Mutating a nanobody against a DUF7768 domain-containing protein

The target is a DUF7768 domain-containing protein from Bacillota.

Target sequence: MKKAYICSPYRAESEKEMKRNLEYARELTRKALEDGMAPVTPHLYMTQCLNEEDPWEREIGLKAGLELLKGCDFLMVGIRYGISEGMNKEIVAAEVVGLDVVNADKLHYKLKDEKLRGSV

Starting nanobody, numbered sequentially along the chain: EVQLVESGGGLVQPGGSLRLSCAASGYTSSFFTMGWYRQAPGKGREFVAAIARNDTTAYADSVKGRFTISRDNSKNTVYLQMNSLRAEDTAVYYCAARDLDRPPKIYWGQGTQVTVSS

Computed backbone of the complex, before any changes:
């Protein structure tokens, strides 16, 4: 089973935007699961344990996420809401370790067709 | 049709400097990342440096502090400034660019030879 690091925005100015970003991360995580991958989505849980407004705690979370990224096979990038500073760091880190990088928003997952997935 | 053309390679003494350039043509939007790789004889291709669309950079440990990746305002040309060159930097240097089309593609240049010798 391949491991997919989920790269999407988290930090936002408003609670509404933060909820939007979390829902998007959940959507991408679900897509990886449907594709038979093991998703790694630190910003779904580390942000519940760390204060993102504290620069030191944000640095801890970012460093931990980069370590998890090194253990993955793919970087799955969701750009629907733009590419944040943290996402760009993850993207270049993926290049350093040689991960395959895929655009989740343009990924037509076709096990022959989304409607045909149940028939195979 | 995307083409990447490297230039700036050559023969240089240890401790010397070279600046590589990579010009992209046939491209209608910004690449997601651009970067440099190198391959010495009998070895695999190795990562050197990368630059993201917001100019975030990353380097291989072996070149940190000696090499600098940058690009022009048009985002179509990427540079690698190589300082304090060593014999182990001898390789063919390849420019690479990644788009996030479908399927995702990596484009490779033809390579430019860098030789560091006394």
């Amino acid at each position: 089973m391949k491991k997919a690091y989920i790269c999407s925005p988290y930090r936002a100015e408003s609670e509404k935007e933060m909820k939007r970003n979390l829902e998007y991360a959940r959507e991408l995580t679900r897509k990886a699961l449907e594709d038979g991958m093991a998703p790694v989505t630190p910003h779904l849980y580390m942000t519940q344990c760390l204060n993102e407004e504290d620069p030191w705690e944000r640095e801890i979370g970012l460093k931990a996420g980069l370590e998890l990224l090194k253990g993955c096979d793919f970087l799955m990038v969701g750009i629907r809401y733009g590419i944040s500073e943290g996402m760009n760091k993850e993207i270049v880190a993926a290049e350093v370790v040689g991960l395959d990088v895929v655009n989740a928003d343009k990924l037509h997952y076709k096990l022959k067709d989304e409607k045909l997935r149940g028939s195979v | 049709e995307v083409q990447l053309v490297e230039s700036g390679g050559g023969l240089v003494q240890p401790g010397g400097s070279l600046r590589l350039s990579c010009a992209a043509s046939g491209y209608t939007s910004s690449f997601f990342t651009m970067g440099w790789y190198r391959q010495a004889p009998g070895k695999g291709r190795e990562f050197v440096a990368a630059i993201a669309r917001n100019d975030t950079t990353a380097y291989a440990d072996s070149v940190k502090g000696r090499f600098t990746i940058s690009r022009d305002n048009s985002k179509n040309t990427v540079y690698l400034q190589m300082n304090s060159l060593r014999a182990e930097d001898t390789a063919v240097y390849y420019c690479a660019a990644r788009d996030l089309d479908r399927p995702p593609k990596i484009y490779w240049g033809q390579g430019t030879q860098v030789t560091v010798s006394s």

All structures and outcomes here are computational predictions, untested by experiment.

Trial 1. F31L, in CDR1, is a predicted binder on a par with the starting design, which serves as the reference. The reference has no reliably modelled position on the target, and the smaller leucine finds no lasting contact. The mutation is not kept.

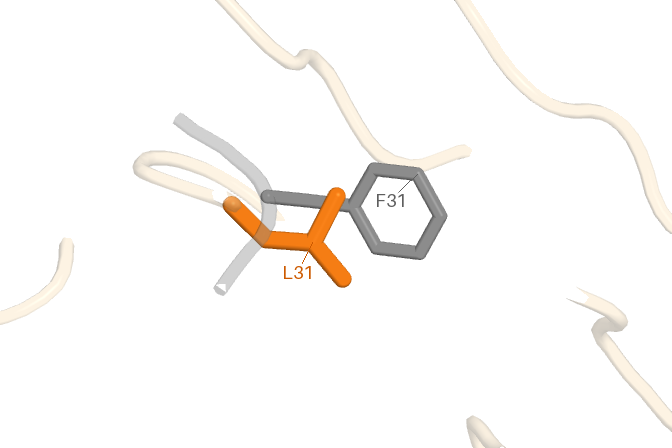
F31L, with no target residue near enough to draw; close-ups show the old side chain in gray, the new one in orange and target residues in blue. Dashes in these pictures mark polar contacts in a single prediction; a bond that most other predictions lack is treated as absent in the text.

Trial 2. T57V, in CDR2, leaves predicted binding about the same. Valine replaces the threonine hydroxyl with a methyl group and only grazes the target's helical V92, apparently too little to matter. The reference stands.

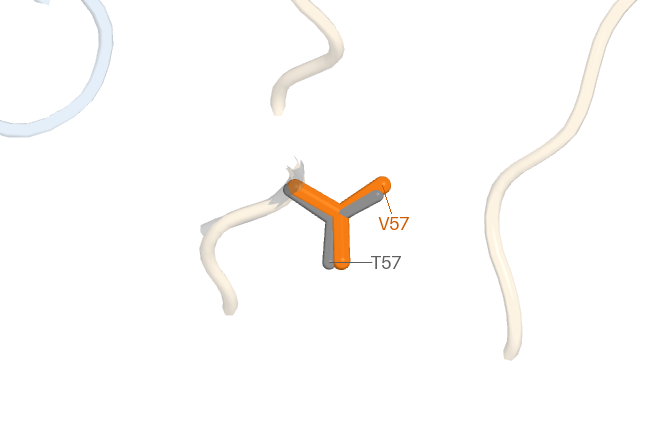
T57V, with no target residue close enough to be shown.

Trial 3. A58L, also in CDR2, is a poorer predicted binder and is dropped. Leucine adds hydrophobic bulk, but neither design docks convincingly, so no contact can be blamed.

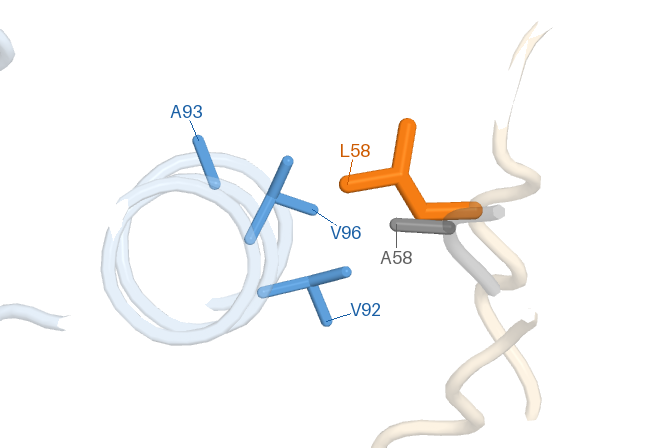
A58L with target residues V92, A93 and V96.

Trial 4. A52G gives a poorer predicted binder. Glycine removes a methyl group from CDR2 and allows the backbone more freedom. With the pose uncertain before and after, the cause remains open, and alanine stays.

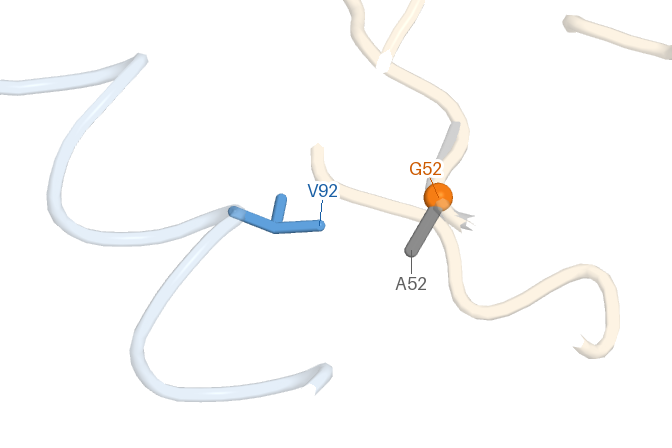
A52G with target V92, the old binder overlaid on the new pose.

Trial 5. With T56F, the nanobody is a poorer predicted binder. A small polar CDR2 side chain becomes a large aromatic one, and there is still no dependable interface from which to explain the loss. Threonine is retained.

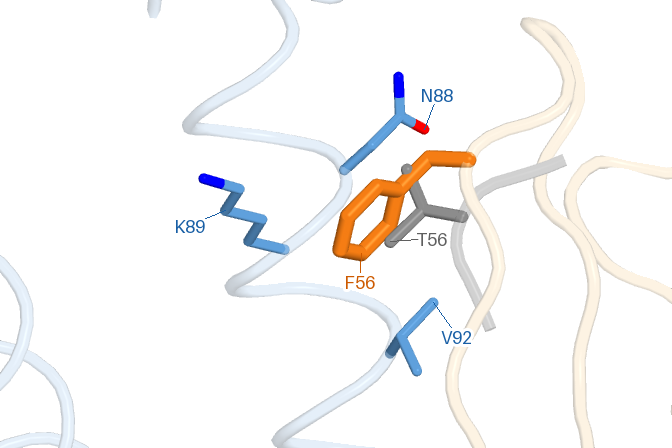
T56F with target residues N88, K89 and V92.

Trial 6. A58W is a poorer predicted binder and is set aside. Its placement on the target is unresolved. Since both leucine and tryptophan fare worse than alanine, this CDR2 position may have little room for bulk.

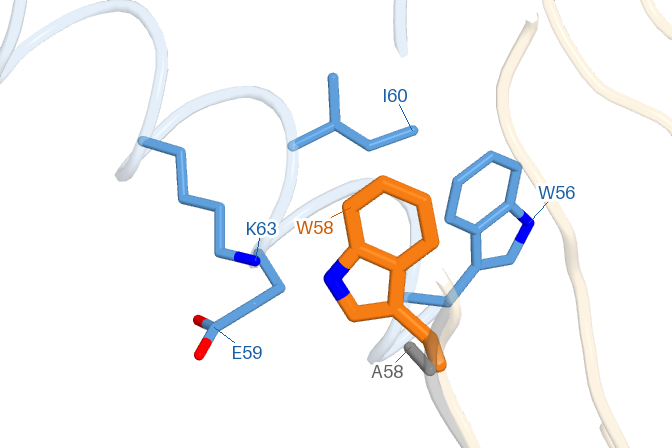
A58W with target W56, E59, I60 and K63, the old binder overlaid on the new pose.

Trial 7. A52W yields a poorer predicted binder, again without a trustworthy pose. Shrinking and enlarging this CDR2 residue have both cost something, which suggests that alanine is about the right size. The starting design remains the reference.

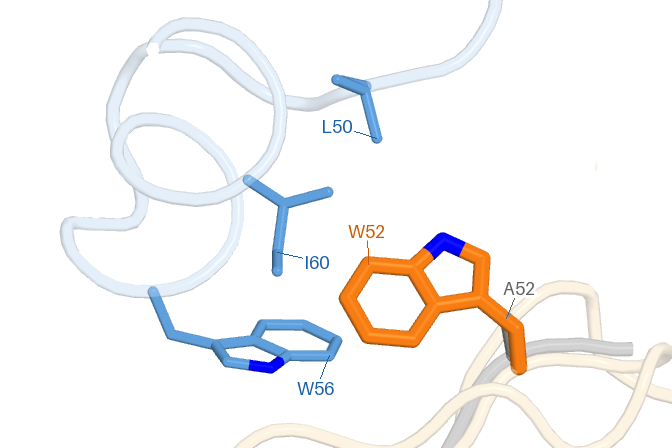
A52W with target L50, W56 and I60, the old binder overlaid on the new pose.

Trial 8. P103N, in CDR3, is a better predicted binder and becomes the reference. The asparagine holds no consistent contact with the target, so direct contacts do not explain the gain. Replacing proline frees a constrained backbone and adds a polar amide, which may let the loop adopt a more suitable shape.

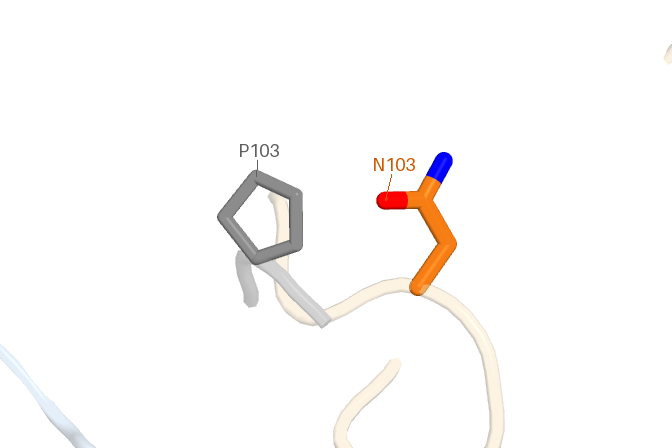
P103N, the old binder overlaid on the new pose, with no target residue near enough to draw.

Trial 9. T56L is a much poorer predicted binder and is discarded. In the reference, the nanobody's T56 rests against N88 and K89 on a target helix; with leucine, the pose becomes unreliable. Together with T56F, this suggests that these polar neighbours suit a small hydroxyl-bearing side chain better than a larger hydrophobic one.

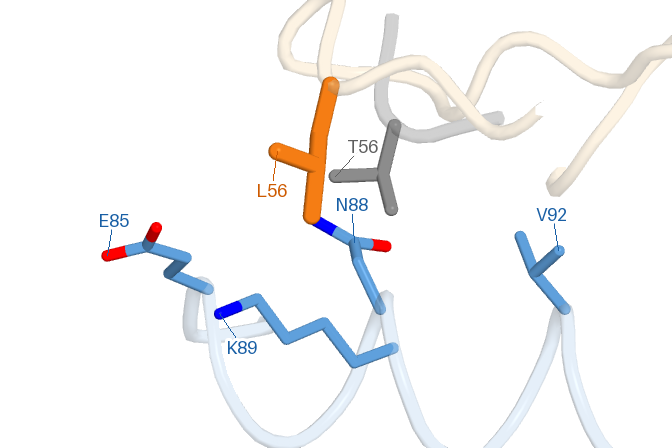
T56L with target residues E85, N88, K89 and V92.

Trial 10. A52F makes a far poorer predicted binder. The nanobody's A52 lies against target N88, and phenylalanine leaves no well-defined complex. A close fit would account for all the substitutions here: aromatic rings may crowd the helix, while glycine would give up the methyl contact. Alanine stays.

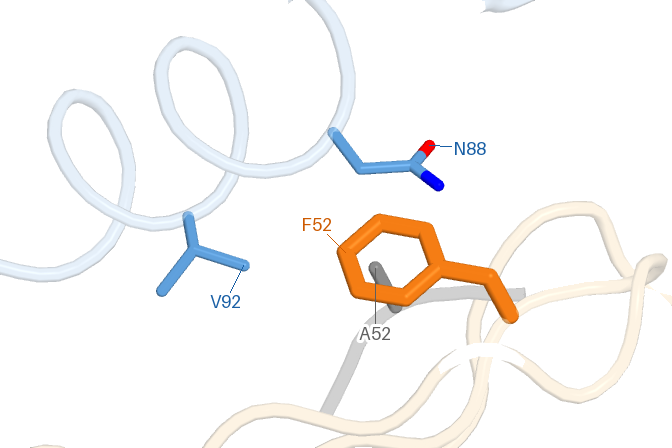
A52F with target residues N88 and V92.

Trial 11. T33K, in CDR1, is a far poorer predicted binder and is not kept. The nanobody's T33 hydrogen-bonds to and packs against E95 on the target helix, whereas the lysine variant cannot be placed with confidence. Lysine complements the charge of glutamate, but it is probably too long for a spot that a short hydroxyl group already reaches.

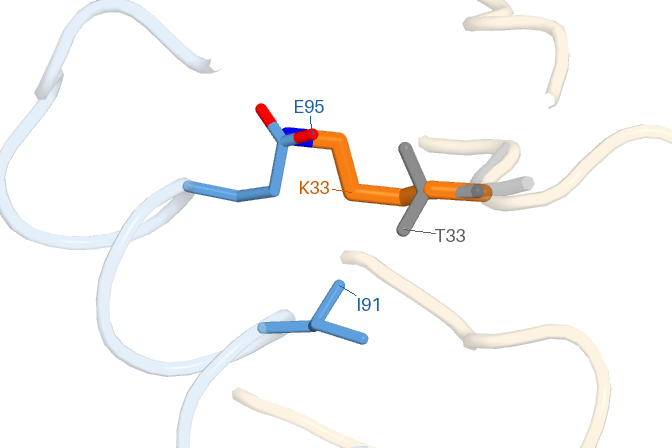
T33K with target I91 and E95, the variant overlaid on the earlier design's pose.

Trial 12. P104G gives a better predicted binder and joins P103N in the reference. The CDR3 proline had no stable contact, and glycine only brushes V101 on a target strand. Next door, however, the nanobody's N103 gains a hydrogen bond to the backbone of the target's N103. The benefit is plausibly indirect, with a more flexible loop settling against the strand.

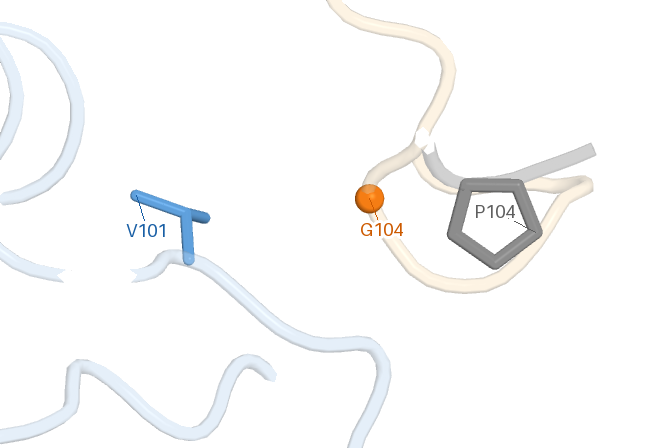
P104G with target residue V101.

Trial 13. T33F is a much poorer predicted binder, so threonine is retained. Phenylalanine cannot replace the hydrogen bond from this CDR1 position to target E95, and the model loses its defined pose. The lysine and phenylalanine results both point to a need for a short hydrogen-bonding side chain.

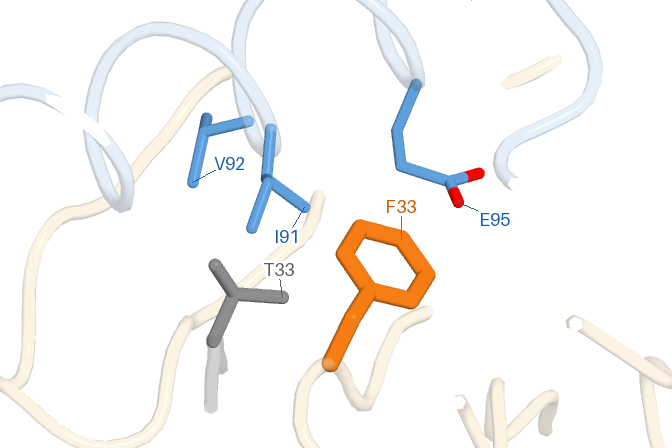
T33F with target residues I91, V92 and E95.

Trial 14. R98H, in CDR3, produces a far poorer predicted binder. Arginine forms a salt bridge with target E95 and packs against both E95 and V101. Histidine keeps the V101 contact and hydrogen-bonds to E95, but the salt bridge is gone. Being shorter and mostly uncharged at neutral pH, it is likely a poor substitute beside this glutamate. The reference keeps R98.

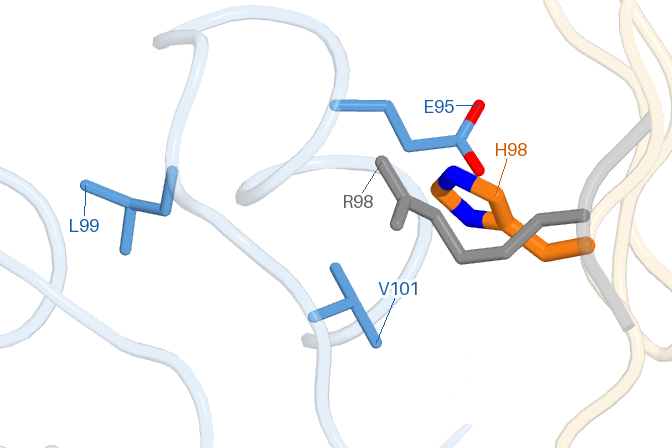
R98H with target residues E95, L99 and V101.

Trial 15. L100I, in CDR3, is a better predicted binder and is carried forward with P103N and P104G. Isoleucine preserves the hydrogen bond from this position's backbone to target N103 and also packs against that residue. Elsewhere, the nanobody's N54 gains a hydrogen bond to target N88, while its N103 loses the bond to the backbone of target N103. Isoleucine branches closer to the backbone than leucine and may fit the strand more snugly, though the gain cannot be assigned to one contact.

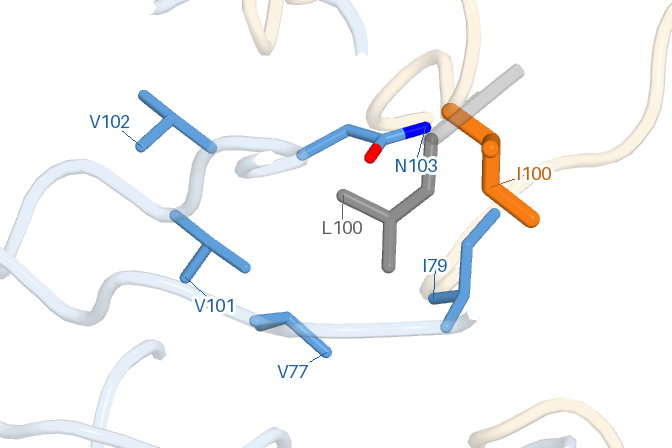
L100I with target residues V77, I79, V101, V102 and N103.

Trial 16. With D101Y, in CDR3, the design is a much poorer predicted binder. The aspartate only skims target N103 and K106. Tyrosine packs against I79 in a target loop, but the nanobody's F32 loses its packing on target V102 and N103. The ring appears to win its own contact at the expense of more valuable ones, and removing a negative charge near K106 may also hurt. D101 stays.

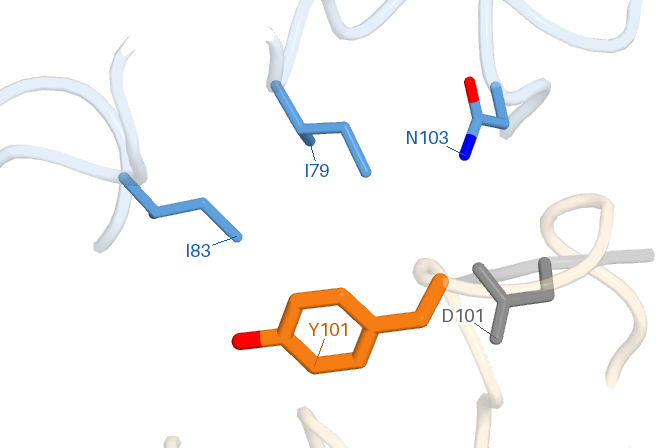
D101Y with target I79, I83 and N103, the old binder overlaid on the new pose.

Trial 17. N103L is a far poorer predicted binder and is dropped. Like the asparagine, the CDR3 leucine packs against L107 in a target loop. The nanobody's I100 gains contact with target I79, but F32 again comes away from target V102 and N103. Asparagine outperforms both proline and leucine here, perhaps because its polar amide supports a loop arrangement that leaves F32 well seated.

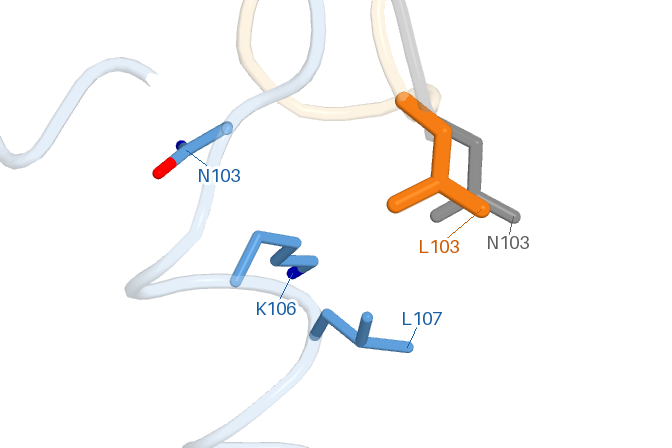
N103L with target residues N103, K106 and L107.

The best design overall is the reference from trial 15, L100I/P103N/P104G. It is a far better predicted binder than the starting nanobody, and its interface is modelled with confidence.

Final sequence: EVQLVESGGGLVQPGGSLRLSCAASGYTSSFFTMGWYRQAPGKGREFVAAIARNDTTAYADSVKGRFTISRDNSKNTVYLQMNSLRAEDTAVYYCAARDIDRNGKIYWGQGTQVTVSS

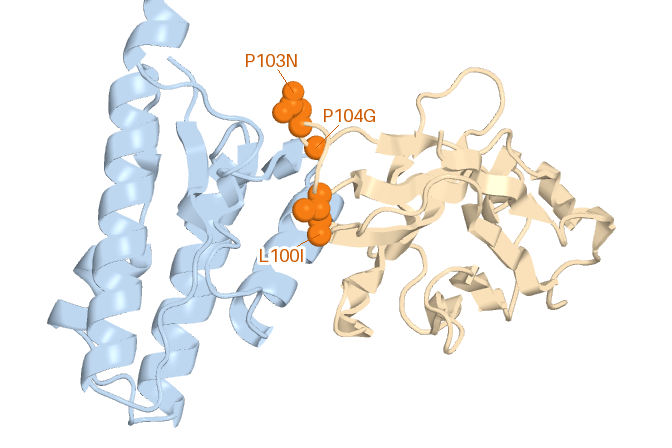
The final complex, with the target in pale blue, the binder in pale orange and the side chains that differ from the start as orange spheres.

The predictions favor a binder that covers both the target's helical face from N88 to V96 and the strand from D100 to N103. Target E95 calls for a short hydrogen-bonding side chain at nanobody position 33 and a long, positively charged one at 98, supplied by threonine and arginine. R98 also lies against target D100 and V101.

Along the helix, the predictions favor small side chains from the nanobody: A52 against target N88, polar T56 against N88 and K89, and A58 against V92. The nanobody's N54 adds a hydrogen bond to N88, and its framework F47 covers target E95 and V96.

The nanobody's aromatic F32 packs against a largely hydrophobic patch formed by target V77, I83, I91, V101, V102 and N103. Neither F32 nor F47 is mutated in these trials, so their importance is inferred from contacts. In CDR3, the predictions favor branched I100 against target N103, aspartate over tyrosine at 101, asparagine at 103 beside target L107, and flexible glycine at 104.

The predictions disfavor prolines at nanobody positions 103 and 104, larger side chains at 33, 52, 56 and 58, glycine at 52, and loss of the salt bridge to target E95. They also argue against hydrophobic substitutions at 101 and 103, where new packing on target I79 comes with a loss of F32 contacts along the strand.